The target is an ABC transporter substrate-binding protein, or possibly one domain of it.

Target sequence: MGAPADPLILSQRSRIVRFAVEHRIPAMYEFREFVSDGGLLSYGPNLMEMFRRSAGYVDKILKGAKPADLPVEQASKFELVVNLKTAKALGLTIPPSILVRADQLIE

Starting minibinder sequence: STIEEFREKAIAMKANIEALEELIDKAAKSMSEEDKEAKRDLEEIKRHIKDLKDILEFMEMIFEEAEKNQ

Backbone model:
Amino acid sequence: MGAPADPLILSQRSRIVRFAVEHRIPAMYEFREFVSDGGLLSYGPNLMEMFRRSAGYVDKILKGAKPADLPVEQASKFELVVNLKTAKALGLTIPPSILVRADQLIE
Amino acid sequence: STIEEFREKAIAMKANIEALEELIDKAAKSMSEEDKEAKRDLEEIKRHIKDLKDILEFMEMIFEEAEKNQ
Repeated sequence: MGAPADPLILSQRSRIVRFAVEHRIPAMYEFREFVSDGGLLSYGPNLMEMFRRSAGYVDKILKGAKPADLPVEQASKFELVVNLKTAKALGLTIPPSILVRADQLIE
Repeated sequence: STIEEFREKAIAMKANIEALEELIDKAAKSMSEEDKEAKRDLEEIKRHIKDLKDILEFMEMIFEEAEKNQ
């Protein structure tokens, strides 16, 4: 948790970001570190786990579970981070709905 | 192609979040007024769904622009 990042993992992140930008792929990442490396946008963390937990929660309610009997669904704080330099380099216009919602805009 | 694979994944994600939204709406209709915390939980999930819908619409705009400039 507090250990320094593995240089190989950092290298792979940079390669993924560079590939997406070079090919104009509008990648959405789960971790803001990808956006700091030049990725276009991140929304997370743990997006897929959030979906899985939400679907299970909803299913239990539909099957008659009382909310008081369900575990507290502790939502992770989701951050929307957008890299404006990358958007400009790609010639993209970020929609107002995303600009207003973004928790951080990287210039 | 790699771009088409990304687009297919975005389409699948959109379908999945729309399906979840329908289930949320059904669950909300089945709850009583006493279920205030559950309704708050469902509204929180719907806020995340809205965020994703906005992001996916932006991604689709990018895919469409790339198609026009082939």

Every structure and outcome here is a computed view of the interface, and none comes from a laboratory measurement.

Trial 1 makes the mutation D51S in the binder's second helix, where Asp51 hydrogen-bonds to target Tyr43, forms a salt bridge with target Arg101 and packs against both. The calculation disfavors it. Ser51 still touches Tyr43 and hydrogen-bonds to Arg101, while binder Asp41 loses target Tyr57. Serine may be too small to fit closely against both Tyr43 and Arg101.

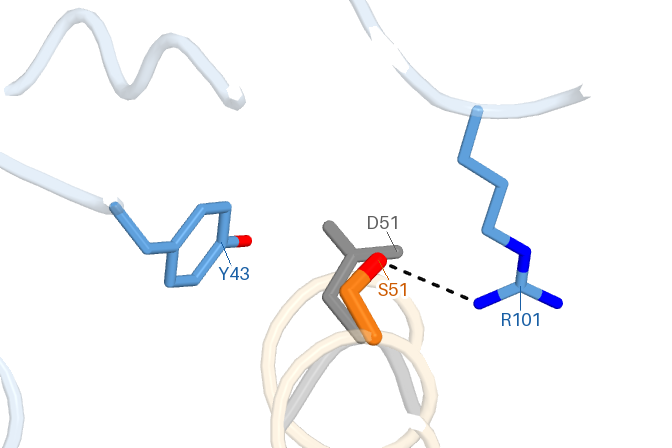
D51S beside target Tyr43 and Arg101, with the old side chain gray, the new one orange and target residues blue. Dashes in these pictures mark polar contacts in a single prediction; some don't hold up in repeat predictions, and the text doesn't count them.

Trial 2 introduces L52R on the same helix, where Leu52 lies against target Met28, Tyr43, Leu47 and Phe51. The mutation is strongly disfavored, and no reliable binding mode emerges. Burying a charge in this hydrophobic patch is probably costly.

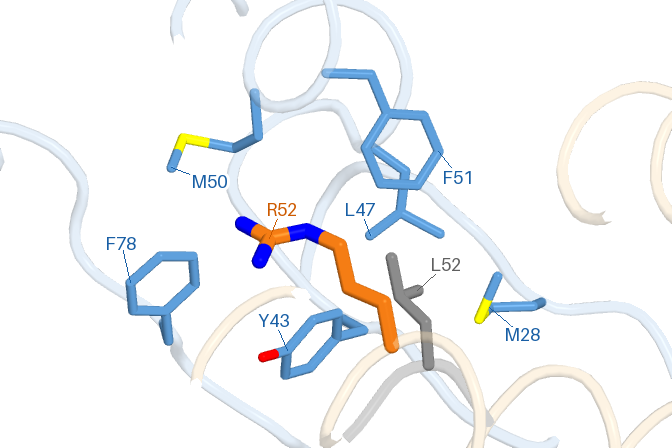
L52R with target Met28, Tyr43, Leu47 and Phe51.

Trial 3 combines F6L and L42Y. Phe6, in the first helix, contacts target Ile25 and Ala27, while Leu42, in the second, contacts target Tyr57. The calculation weighs heavily against the pair and cannot place the binder with confidence. Lost aromatic surface or crowding by tyrosine could be responsible.

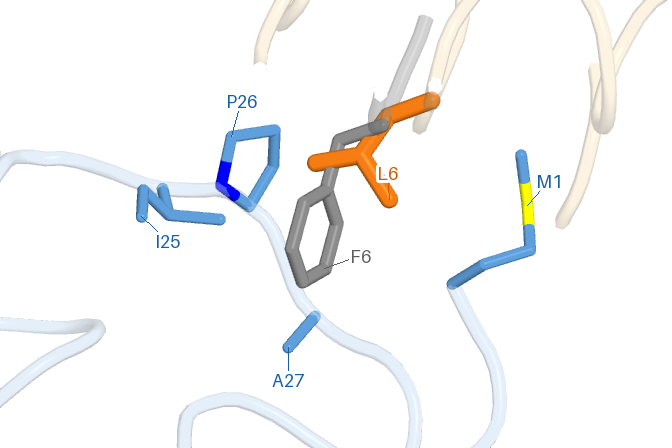
F6L with target Ile25, Pro26 and Ala27.

Trial 4 pairs I17D with I55L. Ile17, in the first helix, touches target Phe51, and Ile55, in the second, nestles among target Met28, Leu41, Tyr43 and Leu80. This variant is strongly disfavored, its placement uncertain. A carboxylate against Phe51 is a plausible cause, although leucine's different branching may also matter.

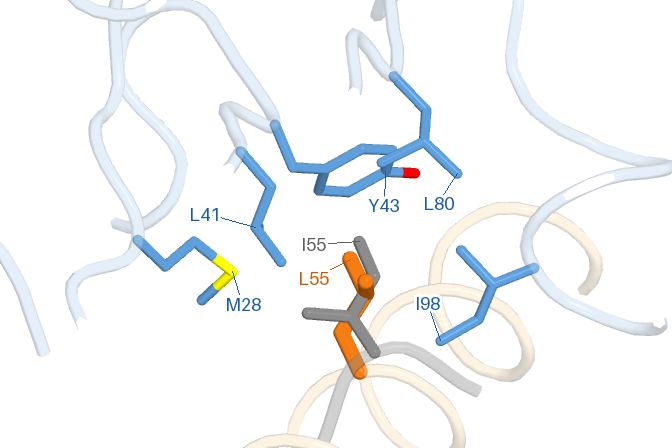
I55L with target Met28, Leu41, Tyr43 and Leu80.

In trial 5, K26R replaces a first-helix lysine that only grazes target Leu62. The calculation is indifferent, and the parent sequence stays. Arginine makes the same marginal contact, as might be expected when one long, positive side chain replaces another at the rim.

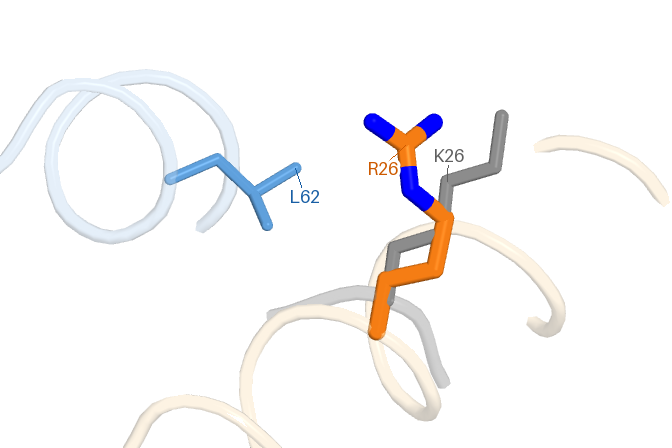
K26R near target Leu62.

Trial 6 tests L23F with D51W, altering the first helix's contact with target Leu62 and the second helix's polar link to target Tyr43 and Arg101. The pair is disfavored by a wide margin and yields no dependable complex. Either large ring might crowd the interface, and tryptophan also gives up the charge pairing.

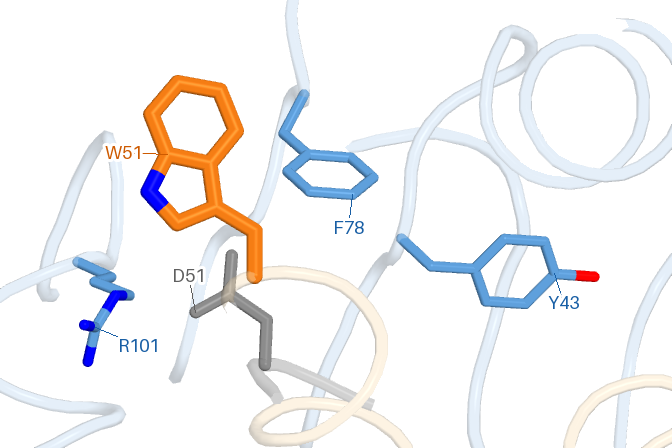
D51W with target Tyr43, Phe78 and Arg101.

Trial 7 brings together F6Y and I24V in the first helix. Phe6 rests on target Ile25 and Ala27, whereas Ile24 scarcely reaches target Val58. The calculation favors the pair, and both mutations enter the parent sequence. Tyr6 keeps Ile25 but not Ala27, and Val24 remains peripheral. Elsewhere, binder Leu42 gains target Ile61 and binder Ala38 loses target Pro67. These shifts do not explain the gain, and neither mutation can be credited alone.

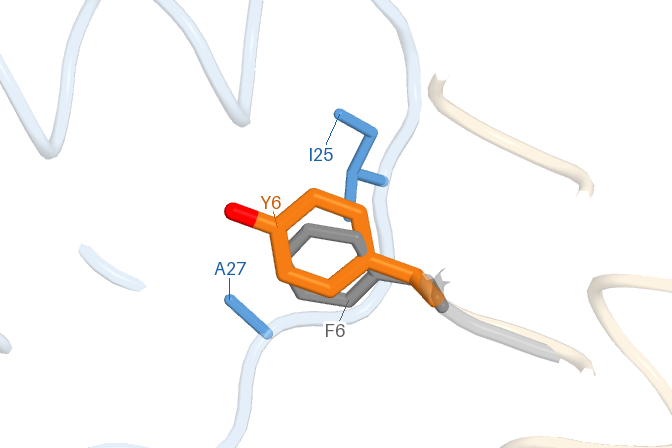
F6Y with target Ile25 and Ala27.

Trial 8 makes H48Q in the second helix, where His48 hydrogen-bonds to target Tyr43 and packs against target Met50 and Phe78. This mutation is disfavored. Gln48 only brushes these residues and the hydrogen bond is gone, suggesting that the flat imidazole ring combines packing and polar contact in a way that a flexible amide does not.

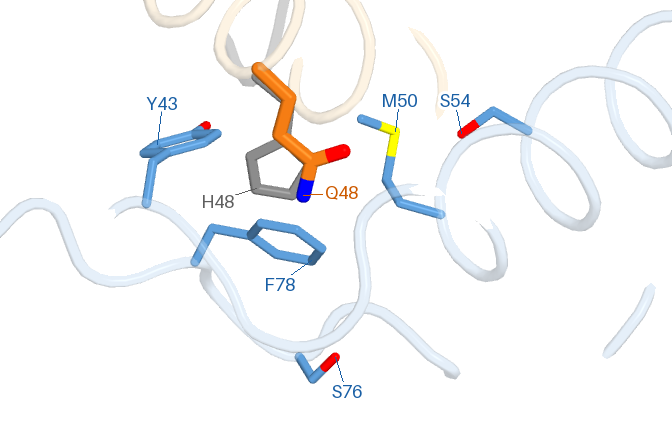
H48Q with target Tyr43, Met50 and Phe78.

Trial 9 introduces D41Y, also in the second helix, replacing an aspartate that touches and hydrogen-bonds to target Tyr57. Favored by the calculation, the variant becomes the parent sequence. Tyr41 loses the hydrogen bond but spans target Ser54 and Tyr57 on a helix and Glu73, Gln74 and Ala75 on a loop. Binder Met31 and Ala38 also settle onto target Pro67, although some contact with target Ile61 is lost. The ring's broader coverage probably outweighs these losses.

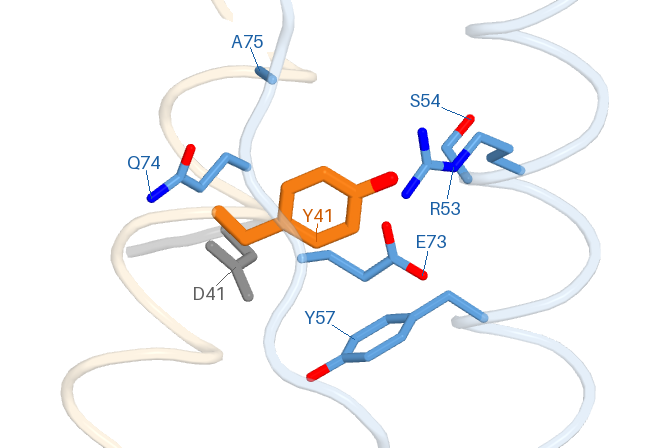
D41Y with target Ser54, Tyr57, Glu73, Gln74 and Ala75.

In trial 10, D35N alters the loop between the binder's helices, where Asp35 contacts target Pro67. The calculation disfavors the change. Asn35 retains Pro67, but binder Met31 and Ala38 shift off it, and binder Leu23 loses target Leu62. The negative charge may help position the loop.

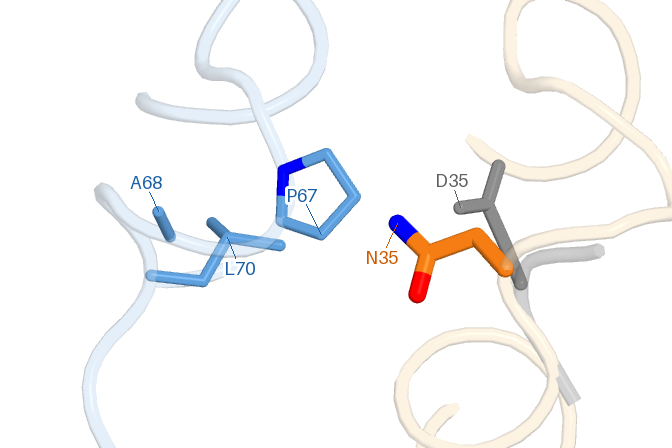
D35N with target Pro67, Ala68 and Leu70.

Trial 11 combines Y6L and A27Q in the first helix. Tyr6 touches target Ile25, and Ala27 fits against target Val58, Ile61 and Leu62. The result is strongly disfavored, with no trustworthy arrangement of the chains. Glutamine may be too long and polar for alanine's niche, though losing the ring at position 6 could contribute.

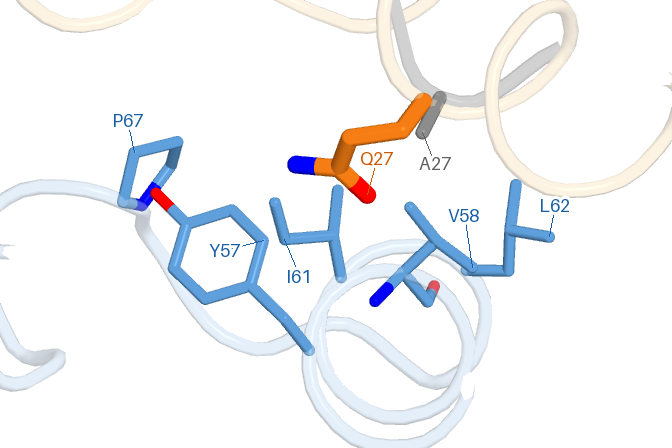
A27Q laid onto the parent sequence's pose, with target Val58, Ile61 and Leu62.

Trial 12 applies Y6R and A38L, changing the tyrosine on target Ile25 and a second-helix alanine on target Pro67. The calculation strongly disfavors the combination. Arg6 keeps Ile25, and Leu38 additionally reaches target Ile61 and Val72, but binder Tyr41 loses target Glu73 and Gln74, and binder Leu42 loses target Tyr57. Leucine may wedge this region apart, although arginine's role is unresolved.

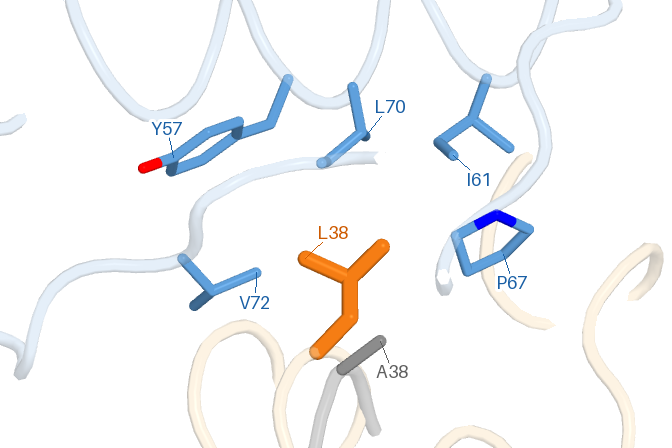
A38L with target Ile61, Pro67 and Val72.

Trial 13 joins D51T and D54A in the second helix. Asp51 engages target Tyr43 and Arg101, while Asp54 lies just within reach of target Ser97 and Ile98. The pair is neither favored nor disfavored, so the parent sequence stands. Ala54 stays marginal, and Thr51 packs against both Tyr43 and Arg101 without the hydrogen bond or salt bridge. Threonine's extra methyl may preserve a fit that serine lacks, unless D54A offsets a loss.

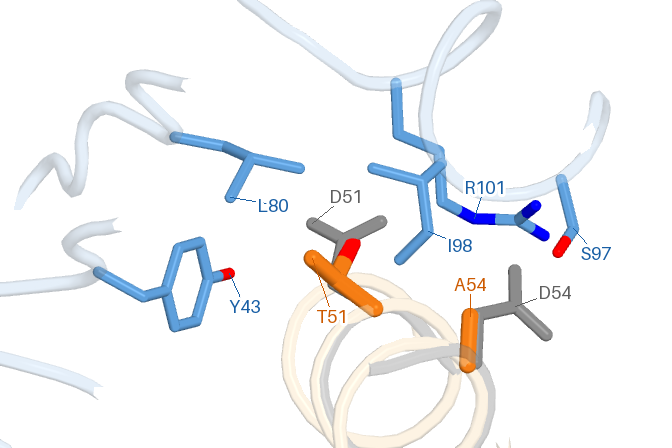
D51T and D54A with target Tyr43, Ser97, Ile98 and Arg101.

Trial 14 tests Y6Q with I45P. Tyr6 contacts target Ile25, and Ile45, within the second helix, contacts target Met50 and Ser54. These mutations are heavily disfavored. Gln6 merely skims Ile25 and its neighbors, while Pro45 keeps only Ser54. Both reduce packing, and proline, lacking a backbone amide hydrogen, may also distort the helix.

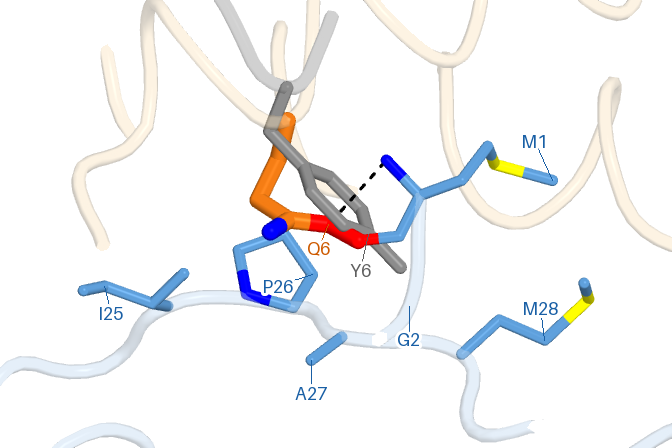
Y6Q with target Ile25, Pro26 and Ala27.

In trial 15, Y6F and Y41F remove the hydroxyls from the tyrosine on target Ile25 and the one spanning target Ser54, Tyr57 and the Glu73 loop. The calculation disfavors the pair. Phe6 keeps Ile25 and Phe41 keeps most of its contacts, but Phe41 loses Ser54 and binder Ile45 loses target Met50. Tyrosine's extra reach or polarity seems useful in at least one position.

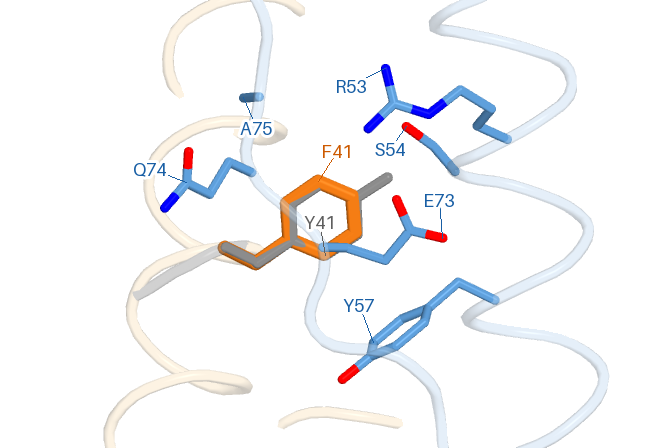
Y41F with target Ser54, Tyr57, Glu73, Gln74 and Ala75.

Trial 16 pairs A27L, at the alanine facing target Val58, Ile61 and Leu62, with I45M, at the isoleucine on target Met50 and Ser54. The variant is sharply disfavored and cannot be positioned reliably. As in trial 11, position 27 may lack room for a larger residue, though each trial includes a second mutation.

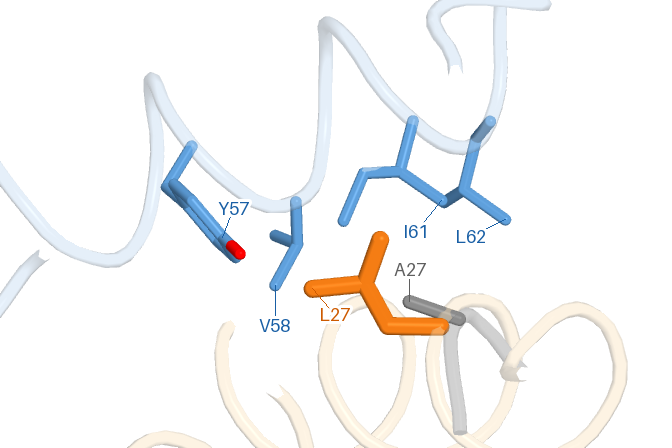
A27L laid onto the parent sequence's pose, with target Val58, Ile61 and Leu62.

Trial 17 makes S30K at the end of the first helix, where Ser30 hardly touches target Ile61. The calculation shows no preference, and the mutation is not retained. Lys30 lies along target Ile61 and Leu62, but a flexible chain at the interface edge probably adds little.

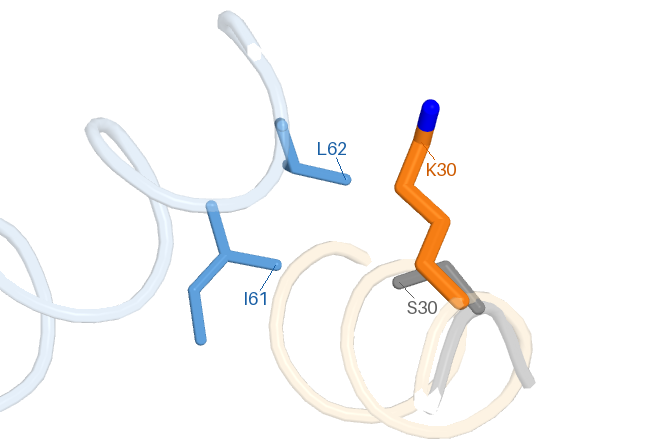
S30K with target Ile61 and Leu62.

Trial 18 combines T2W and I55M. Thr2, at the start of the first helix, touches target Phe19, while Ile55 contacts target Met28, Leu41, Tyr43 and Leu80. Together they are strongly disfavored. Trp2 adds target Ile25, but Met55 loses Leu41 and binder Leu52 loses Met28. Looser central packing is a plausible cause, though tryptophan's bulk cannot be excluded.

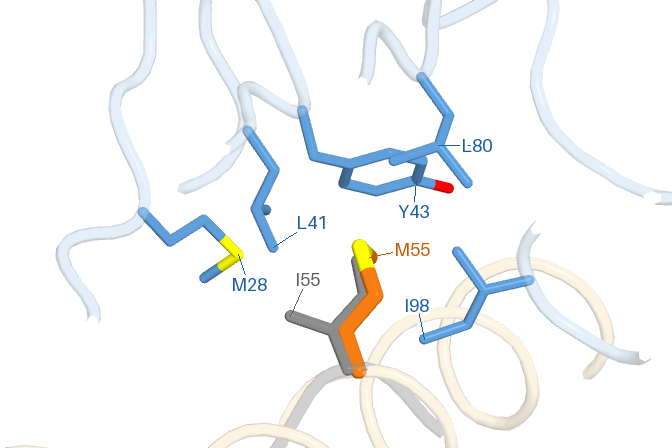
I55M with target Met28, Leu41, Tyr43 and Leu80.

Trial 19 introduces D35W and Y41Q, replacing the loop aspartate on target Pro67 and the tyrosine spanning target Ser54, Tyr57 and the Glu73 loop. The calculation disfavors this variant by a large margin. Trp35 spreads over target Ile61, Ala65, Lys66, Pro67 and Leu70, while binder Met31 and Ala38 lose Pro67. Gln41 hydrogen-bonds to the Glu73 backbone but gives up Ser54, Gln74 and Ala75. The new contacts apparently do not replace the original fit.

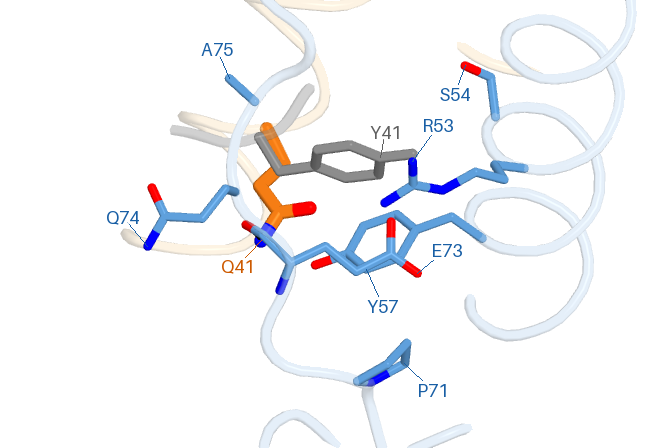
Y41Q with target Ser54, Tyr57, Glu73, Gln74 and Ala75.

The best design comes from trial 9 and carries F6Y, I24V and D41Y. The calculation strongly favors it over the starting design and models its interface with confidence.

Final sequence: STIEEYREKAIAMKANIEALEELVDKAAKSMSEEDKEAKRYLEEIKRHIKDLKDILEFMEMIFEEAEKNQ

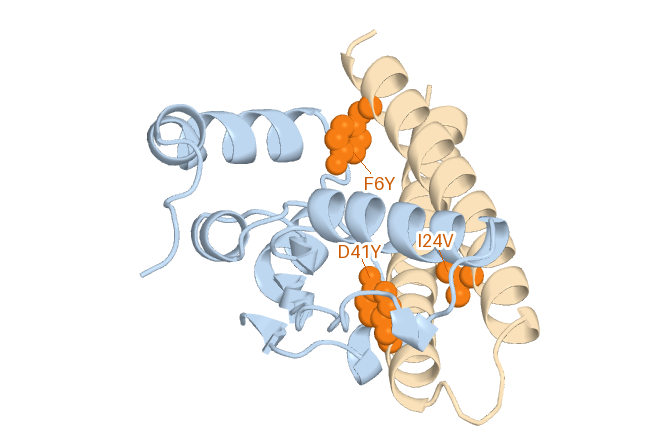
The final complex, with the target pale blue, the binder pale orange and side chains that differ from the start as orange spheres.

For this target, the predictions favor a hydrophobic center, with binder Leu52 and Ile55 against target Met28, Tyr43 and their neighbors. Binder Ile17 and Leu20 cover target Phe51, and binder Phe58 and Ile62 extend the nonpolar surface toward the target loop from Leu92 to Pro95. Beside this center, the predictions favor histidine at binder position 48, hydrogen-bonded to target Tyr43, and tyrosine at 41, bridging target Tyr57 and the Glu73 loop. Aspartate is preferred to asparagine at 35 and to serine at 51, where threonine is tolerated alongside D54A.

Evidence from paired mutations is less certain, but it points to an aromatic residue at binder position 6, isoleucine at 45 and 55, and small residues at 27 and 38. Rim positions 26 and 30 accept the substitutions tried without predicted benefit. The calculations argue against charge in the hydrophobic center, proline within the second helix, and bulky side chains that add contacts while displacing those already there.